Antibody variants against a fungal BolA-like protein

The target is a BolA-like protein from fungi. The site combines a helical stretch, the neighbouring strands and two loops, one of them rich in glycine.

Target sequence: MFRTALRPPGRRWLSVAMDSYEQKIFDKLQAQFEPTKLEVKDVSGGCGSMFAILVESNKFKGIPMIKQHRLVNEVLKDDIAQWHGIQLRTKAA

Starting antibody Fv: VH: QVQLVQSGAEVKKPGASVKVSCKASGYTFTNSFIHWVRQAPGQGLEWMGRIFLKIDVTKYAPRLQDRVTMTRDTSTSTVYMELSSLRSEDTAVYYCARDDFSNPGPLVYWGQGTTVTVSS VL: DVVMTQSPLSLPVTLGQPASISCKSSQSLLGRDGKNALNWFQQRPGQSPRRLIYEASNRDSGVPDRFSGSGSGTDFTLKISRVEAEDVGVYYCMQSYSLLLTFGQGTRLEIK

Predicted starting complex, target first:
Amino acid sequence: MFRTALRPPGRRWLSVAMDSYEQKIFDKLQAQFEPTKLEVKDVSGGCGSMFAILVESNKFKGIPMIKQHRLVNEVLKDDIAQWHGIQLRTKAA
Amino acid sequence: QVQLVQSGAEVKKPGASVKVSCKASGYTFTNSFIHWVRQAPGQGLEWMGRIFLKIDVTKYAPRLQDRVTMTRDTSTSTVYMELSSLRSEDTAVYYCARDDFSNPGPLVYWGQGTTVTVSS
Amino acid sequence: DVVMTQSPLSLPVTLGQPASISCKSSQSLLGRDGKNALNWFQQRPGQSPRRLIYEASNRDSGVPDRFSGSGSGTDFTLKISRVEAEDVGVYYCMQSYSLLLTFGQGTRLEIK
């Protein structure tokens, strides 16, 4: 029987392309920074997890990019310890 | 051009410590790990551990974790590897190496190596 | 730890002839993305290692096309189609499936 799934407003893509671990990282950043734009993608090339992350947030207003990166890296500290790398972009909203 | 420039050769006595530096130059200040790999004379490569430049996140090889400490100075884009309680078996060339986000896979850029000799 | 075993450990080759180096891992290096976390490095005498191949078969920029990598899972091969004098050195495989990176013992290639 077909059933319409309810999706949160503003979510653009939740297919099988975002695995459960990517979603866990996404949810952590969503809760912490309340971003206006958030992208989380595992971009590893066969070497475990390497993440490309974009966080755009009002919480970054007035904060230099170096400090914006430090805030994200501290939130993800325990996750980064398990990754092969991170490509991080941040922007004030 | 990414360059990793290491400090000069060291001669130490058994029981001492050595601290080797690795400075990233060019446009290389990124969210990436710096790894340390050593090579004893006539021997193969041994991974020692890694450190994330921007925050204090480290992982050490289990064989060395009691004697190795990696630190960083983000203002100078420099990482340090300190090995304590040196023995003659620690005589080696010590390399730093890092990943590159534009090129998949690890250990794309290597420093020139630092020779550490431990002798009485 | 993931153990990496290379063979042969010494490989004398005539100039212009092919060379082949085997690397076997104690566990599969095939990741969830279908890519193998296996890398090949060249170390010329007196120099730092240089990465040649990543993901088992992809050449890094500037690496001559006479170098090729193949294999999957636990068995991998580096081939040089025609050995040149500049190819003298030691070749290492390395797995990056684990955060604890481990190298093979190395294969010393020399011109006979």

All structures and binding effects here are computed rather than measured, and may be mistaken. The prefixes H: and L: mark the antibody's heavy and light chains, and residues without a prefix belong to the target. Numbering is sequential along each chain and follows no antibody scheme.

At the start, the heavy chain reaches helical residues such as Asn73 and Ile80 and the strand around Ile86, while the light chain meets the loops around Gly46 and His84. Each candidate is made from the running best, initially this starting design, and compared with it.

What does H:R50L do in CDR-H2? It is predicted to destabilize the complex and is dropped. H:Arg50 hydrogen-bonds to the backbone of Ala81 and Trp83, which a leucine side chain cannot do. Losing those bonds is the likely cost, though the candidate cannot be placed reliably on the target.

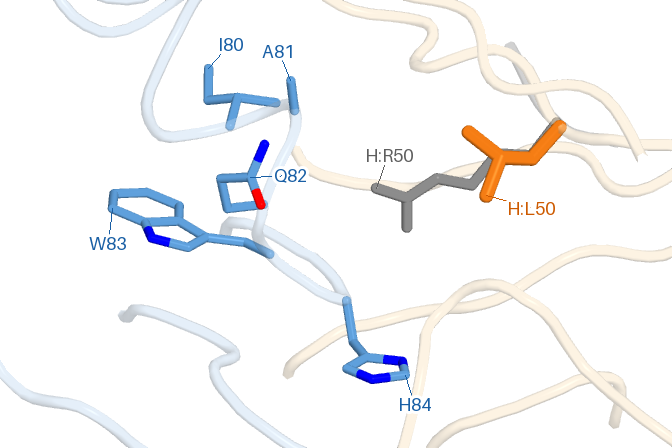
H:R50L is laid onto the earlier pose near Ala81 and Trp83, with the old side chain gray, the new one orange and target residues blue. Here and below, any dashes link polar atoms that lie close in one sampled model; a bond that most other predictions lack is treated as absent in the text.

How does H:K54N fare in the same loop? Predicted affinity is far higher, and the candidate becomes the running best. The lysine only grazes Asn73, whereas H:Asn54 hydrogen-bonds to it, rests against Arg70 and also bonds to that arginine through its own backbone. A short polar side chain probably fits this helix better than a long one that brings positive charge close to Arg70.

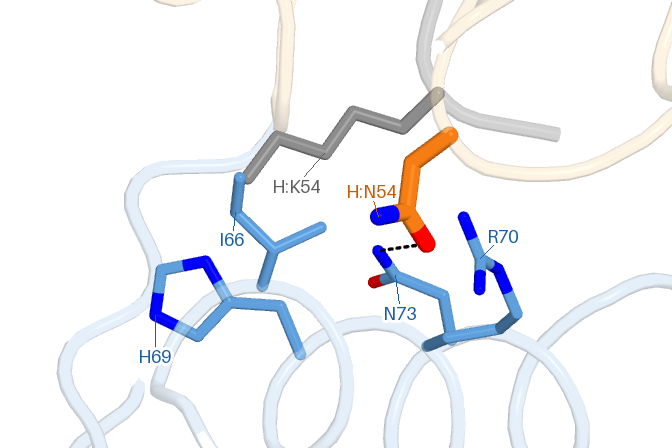
H:K54N is shown with Ile66, His69, Arg70 and Asn73.

What about L:D33L in CDR-L1? It ranks about the same and is not kept. The aspartate lies against Gly45. The leucine reaches Ser44 as well, and L:Lys35 gains contact with Gly45. These small loop residues may offer too little nonpolar surface to reward a leucine.

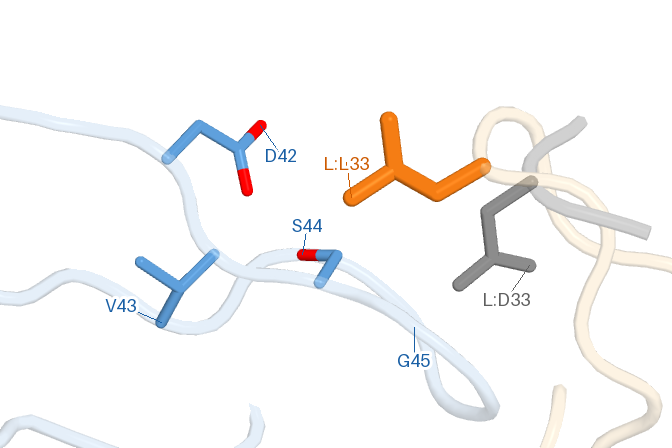
L:D33L is shown beside the target stretch from Asp42 to Gly45.

How does L:S96V in CDR-L3 compare? The predicted effect is neutral, so serine stays. L:Ser96 hardly meets His84, while the valine's backbone hydrogen-bonds to it. However, L:Tyr97 loses its own backbone bond to His84, so one bond seems simply to replace another.

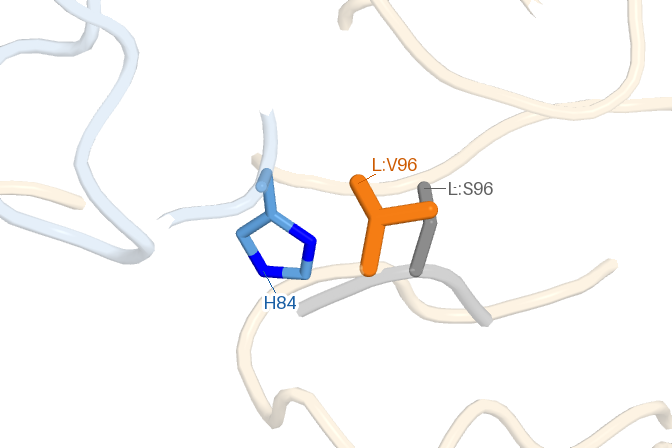
L:S96V is shown next to His84.

What follows from H:F52N in CDR-H2? The predicted loss is large, and phenylalanine is retained. Its ring sits against Asn73, Ile80 and Ile86, spanning helix and strand. The candidate has no dependable modelled position, but a small polar amide would presumably cover the two isoleucines poorly.

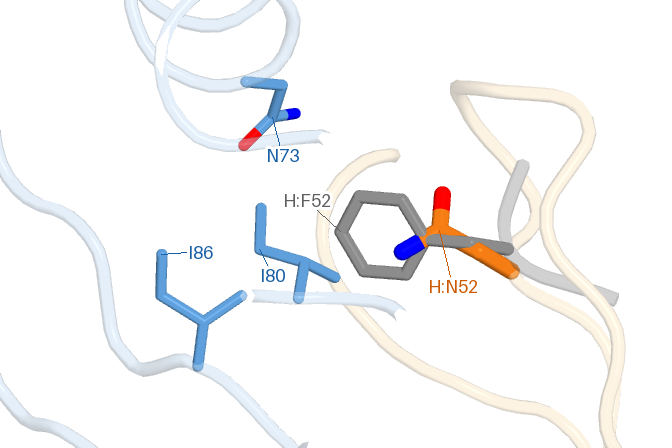
H:F52N is shown among Asn73, Ile80 and Ile86.

Where does H:F101T/L:R32N, in CDR-H3 and CDR-L1, rank? It comes out about level with the running best, and neither mutation is kept. H:Phe101 leans on Gln87, whereas threonine only brushes Ile86 and Gln87. L:Arg32 lies against Met18 and Gly46, whereas asparagine finds no lasting partner. Meanwhile H:Asn31 gains contact with Ile86. The lost contacts may be worth little, or the changes may offset each other.

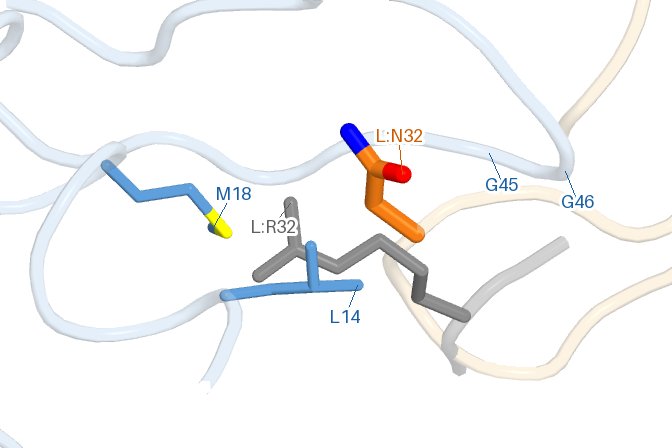
L:R32N is shown with Leu14, Met18, Gly45 and Gly46.

What is the effect of H:I55G/L:L99I, in CDR-H2 and CDR-L3? The pair ranks far worse and is discarded. In the running best, H:Ile55 lies along Asn73, Glu74 and Lys77, and L:Leu99 fits against Gln82 and His84. Glycine removes one side chain and isoleucine moves the branch point of the other, so either could spoil the fit. The candidate's placement is uncertain, and neither mutation can be singled out.

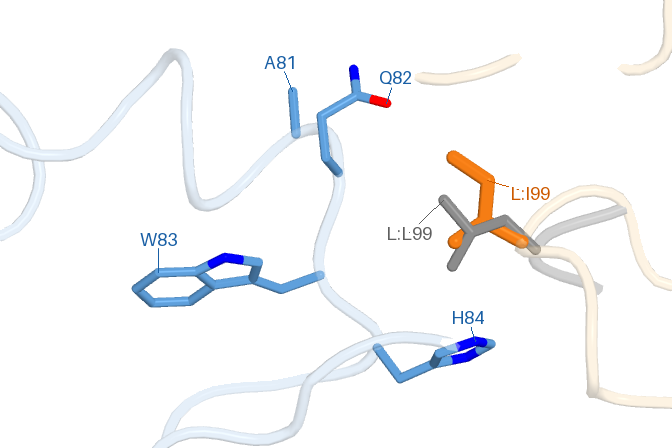
L:L99I is shown with Ala81, Gln82, Trp83 and His84.

What happens with L:Y97F in CDR-L3? Predicted affinity is essentially unchanged, and tyrosine remains. Both residues contact Cys47 and hydrogen-bond to His84 through their backbone, which suggests that the tyrosine hydroxyl adds little.

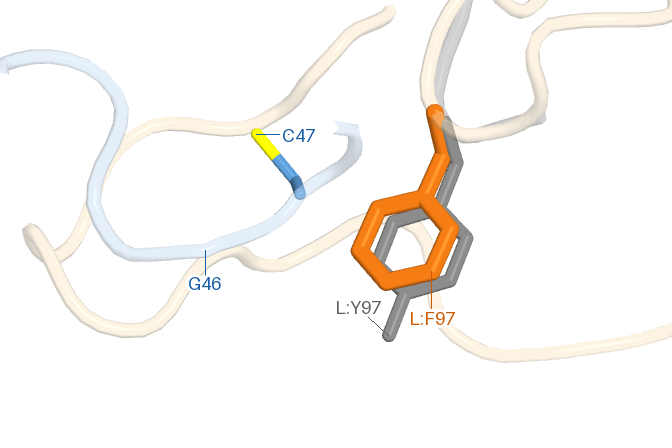
L:Y97F is shown beside Gly46 and Cys47.

How does H:R50T in CDR-H2 turn out? Its predicted effect is strongly negative, so arginine stays. No reliable arrangement of the complex emerges. Threonine can donate a hydrogen bond, but it is probably too short to reach the backbone of Ala81 and Trp83 as arginine does.

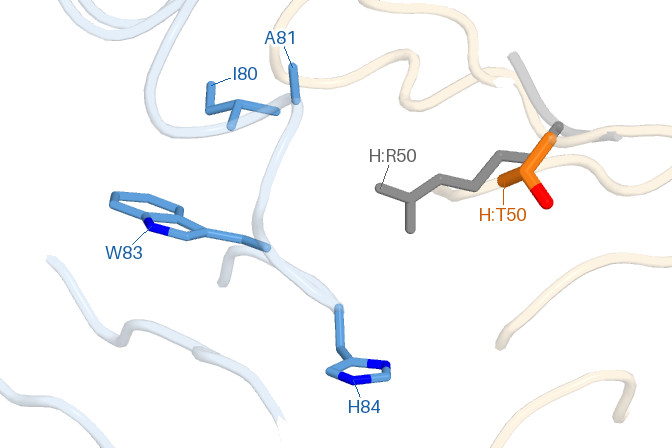
H:R50T is laid onto the earlier pose near Ile80, Ala81, Trp83 and His84.

What comes of H:N31D/H:P104G, in CDR-H1 and CDR-H3? The pair is predicted to stabilize the complex, and both mutations are carried forward. H:Asp31 keeps the asparagine's hydrogen bonds to His69 and Asn73, but settles against His69 instead of Leu88. Neither proline nor glycine at H:104 holds a steady target contact, yet nearby H:Phe101 gains contact with His84 and Gly85. A carboxylate may suit the histidine, and glycine may let CDR-H3 relax toward the target, but their contributions cannot be separated.

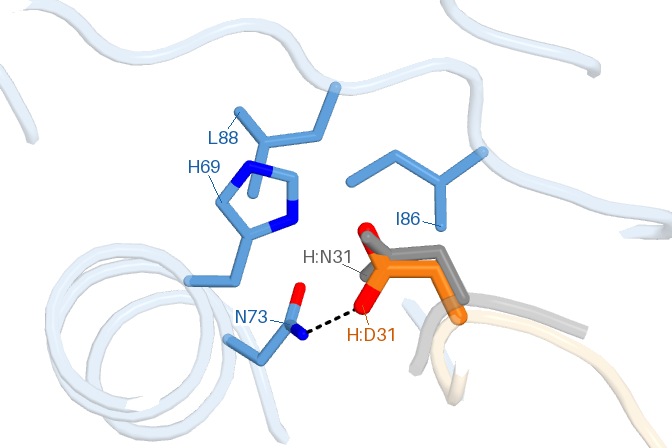
H:N31D is shown with His69, Asn73, Ile86 and Leu88.

And L:Y97L in CDR-L3? There is no clear predicted gain or loss, and it is not adopted. Leucine gives up the ring's contact with Cys47 but keeps the backbone bond to His84, while L:Asp33 gains contact with Gly45. Since phenylalanine is tolerated too, this position seems to depend little on its side chain.

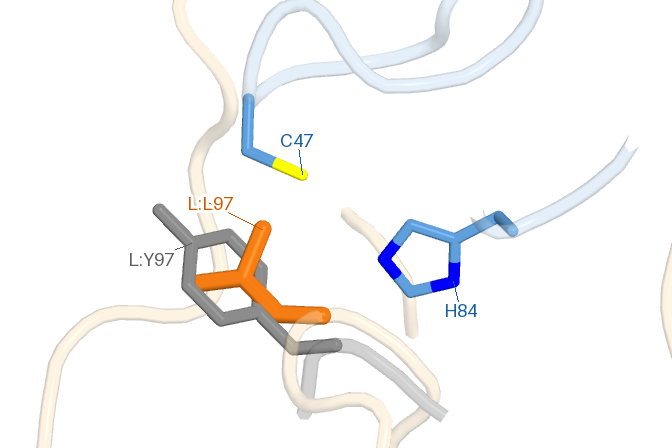
L:Y97L is shown with Cys47 and His84.

What does H:R50D bring to CDR-H2? Predicted affinity is far lower, and the running best stands. The candidate cannot be positioned with confidence, but aspartate is short, negatively charged and unable to donate arginine's hydrogen bonds to the backbone of Ala81 and Trp83. Together with leucine and threonine, it suggests that this position needs both reach and hydrogen-bond donors.

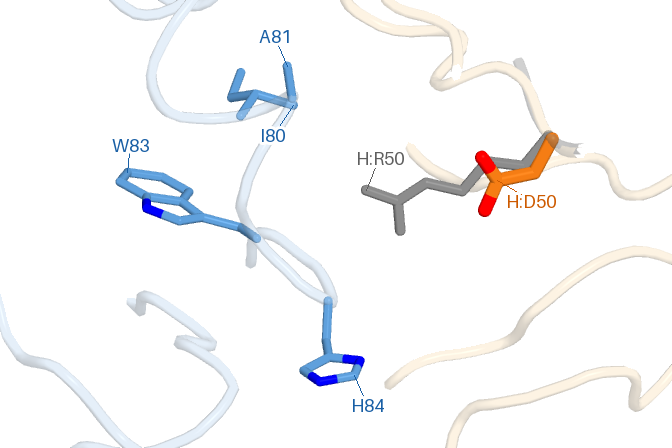
H:R50D is laid onto the earlier pose near Ile80, Ala81, Trp83 and His84.

How does H:F33M in CDR-H1 perform? It ranks far worse and is set aside. H:Phe33 presses against Ile80, while methionine only skims Ile80, Trp83, His84 and Gly85. Being hydrophobic is apparently not enough here, as a flexible chain may not fill the space the way a flat, rigid ring does.

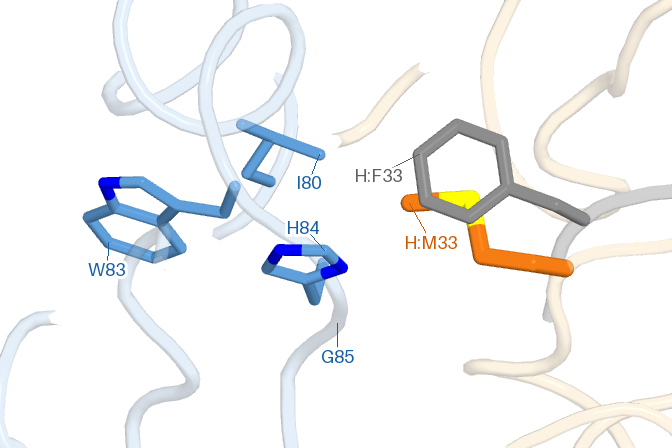
H:F33M is shown with Ile80, Trp83, His84 and Gly85.

Where does H:I55P in CDR-H2 land? It is predicted to destabilize the complex greatly, so isoleucine is kept. Proline still contacts Asn73, Glu74 and Lys77, but neighbouring H:Asn54 loses its hydrogen bond to Asn73. Proline restricts the backbone and lacks an amide hydrogen, so it may distort the loop even while touching the same partners.

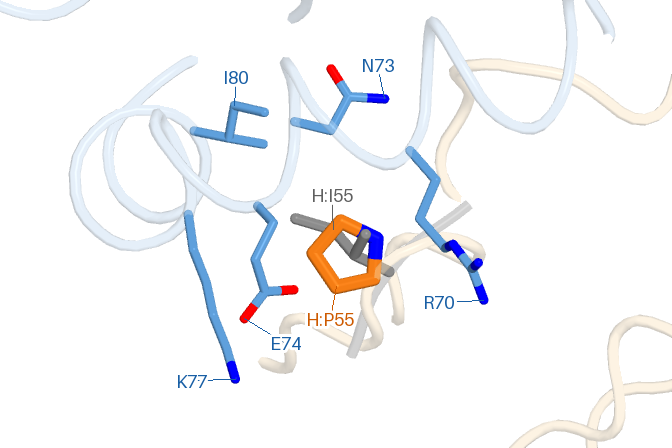
H:I55P is shown with Arg70, Asn73, Glu74 and Lys77.

What about H:L53E in the same loop? The predicted effect is positive, making this the running best. Neither leucine nor glutamate touches the target consistently, and the one added contact, L:Asp33 with Gly45, does not readily explain the result. Glutamate might favor the loop's conformation or attract positive target residues from a distance.

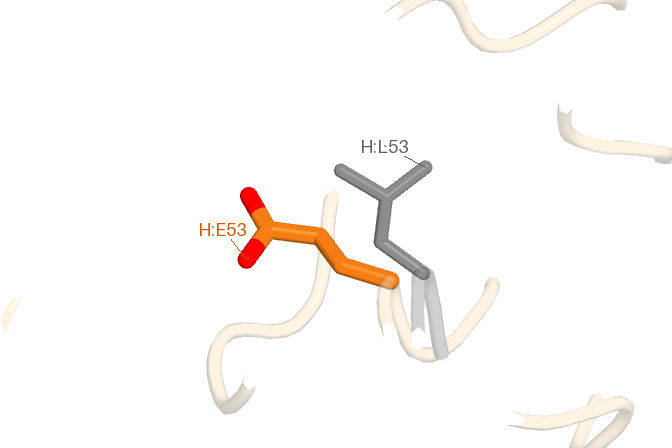
H:L53E is shown with no target residue close enough to be drawn.

How does the adjacent H:N54D compare? It ranks about the same, and asparagine stays. Aspartate still rests against Arg70 and hydrogen-bonds to Asn73, but a salt bridge to Arg70 replaces the backbone-mediated bonds with that residue. L:Tyr97 also gains contact with Gly46. The exchange looks even, suggesting that a short polar shape matters more at H:54 than a negative charge.

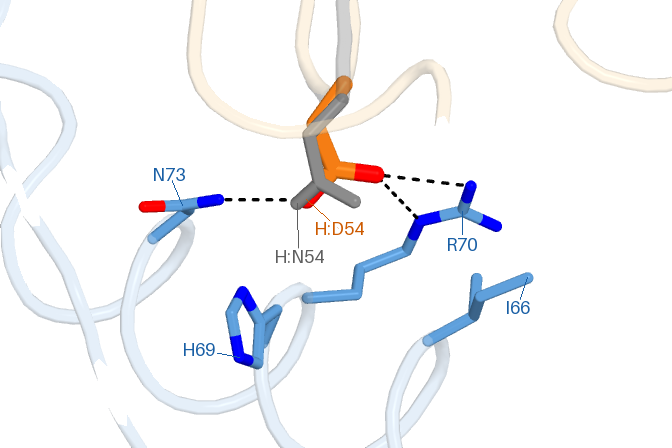
H:N54D is shown with Ile66, His69, Arg70 and Asn73.

What does L:L99Y do in CDR-L3? It brings a large predicted loss and is not kept. Leucine sits against Gln82 and His84, whereas tyrosine makes only glancing contact with them, perhaps because its ring is too bulky to settle there. New contacts of H:Asp31 with Leu88 and H:Lys59 with Ala81 evidently do not compensate.

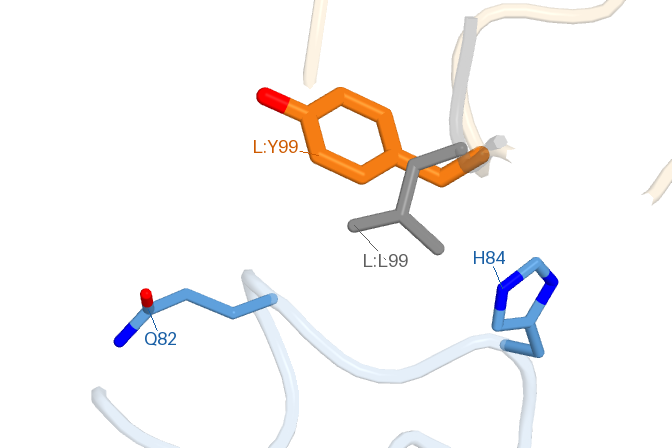
L:L99Y is shown with Gln82 and His84, the old binder laid onto the new pose.

Which design ranks best overall? It is the one carrying H:N31D/H:L53E/H:K54N/H:P104G, whose predicted affinity is far higher than the starting design's and whose interface is modelled with confidence.

Final sequence: VH: QVQLVQSGAEVKKPGASVKVSCKASGYTFTDSFIHWVRQAPGQGLEWMGRIFENIDVTKYAPRLQDRVTMTRDTSTSTVYMELSSLRSEDTAVYYCARDDFSNGGPLVYWGQGTTVTVSS VL: DVVMTQSPLSLPVTLGQPASISCKSSQSLLGRDGKNALNWFQQRPGQSPRRLIYEASNRDSGVPDRFSGSGSGTDFTLKISRVEAEDVGVYYCMQSYSLLLTFGQGTRLEIK

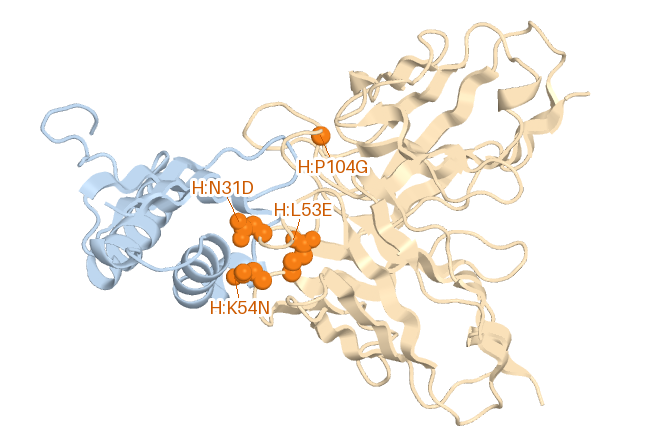
The whole final complex shows the target in pale blue and the binder in pale orange, with side chains that differ from the start as orange spheres.

What does this target want from a binder? The predictions favor aromatic rings at H:33 and H:52 against Ile80, with the latter also covering Ile86, and arginine at H:50 to reach the backbone of Ala81 and Trp83. Along the helix, they favor a short polar residue, asparagine or aspartate, at H:54 facing Arg70 and Asn73, with isoleucine beside it at H:55. On the light chain, they favor leucine at L:99 against Gln82 and His84. They also prefer glutamate at H:53, for unclear reasons, and H:Asp31, bonded to His69 and Asn73, in combination with H:Gly104.

Positions L:33, L:96 and L:97 tolerate the mutations tried, as do H:101 and L:32 when changed together. The predictions argue against shortening H:Arg50, giving up the ring at H:33 or H:52, and placing lysine at H:54, proline at H:55 or tyrosine at L:99.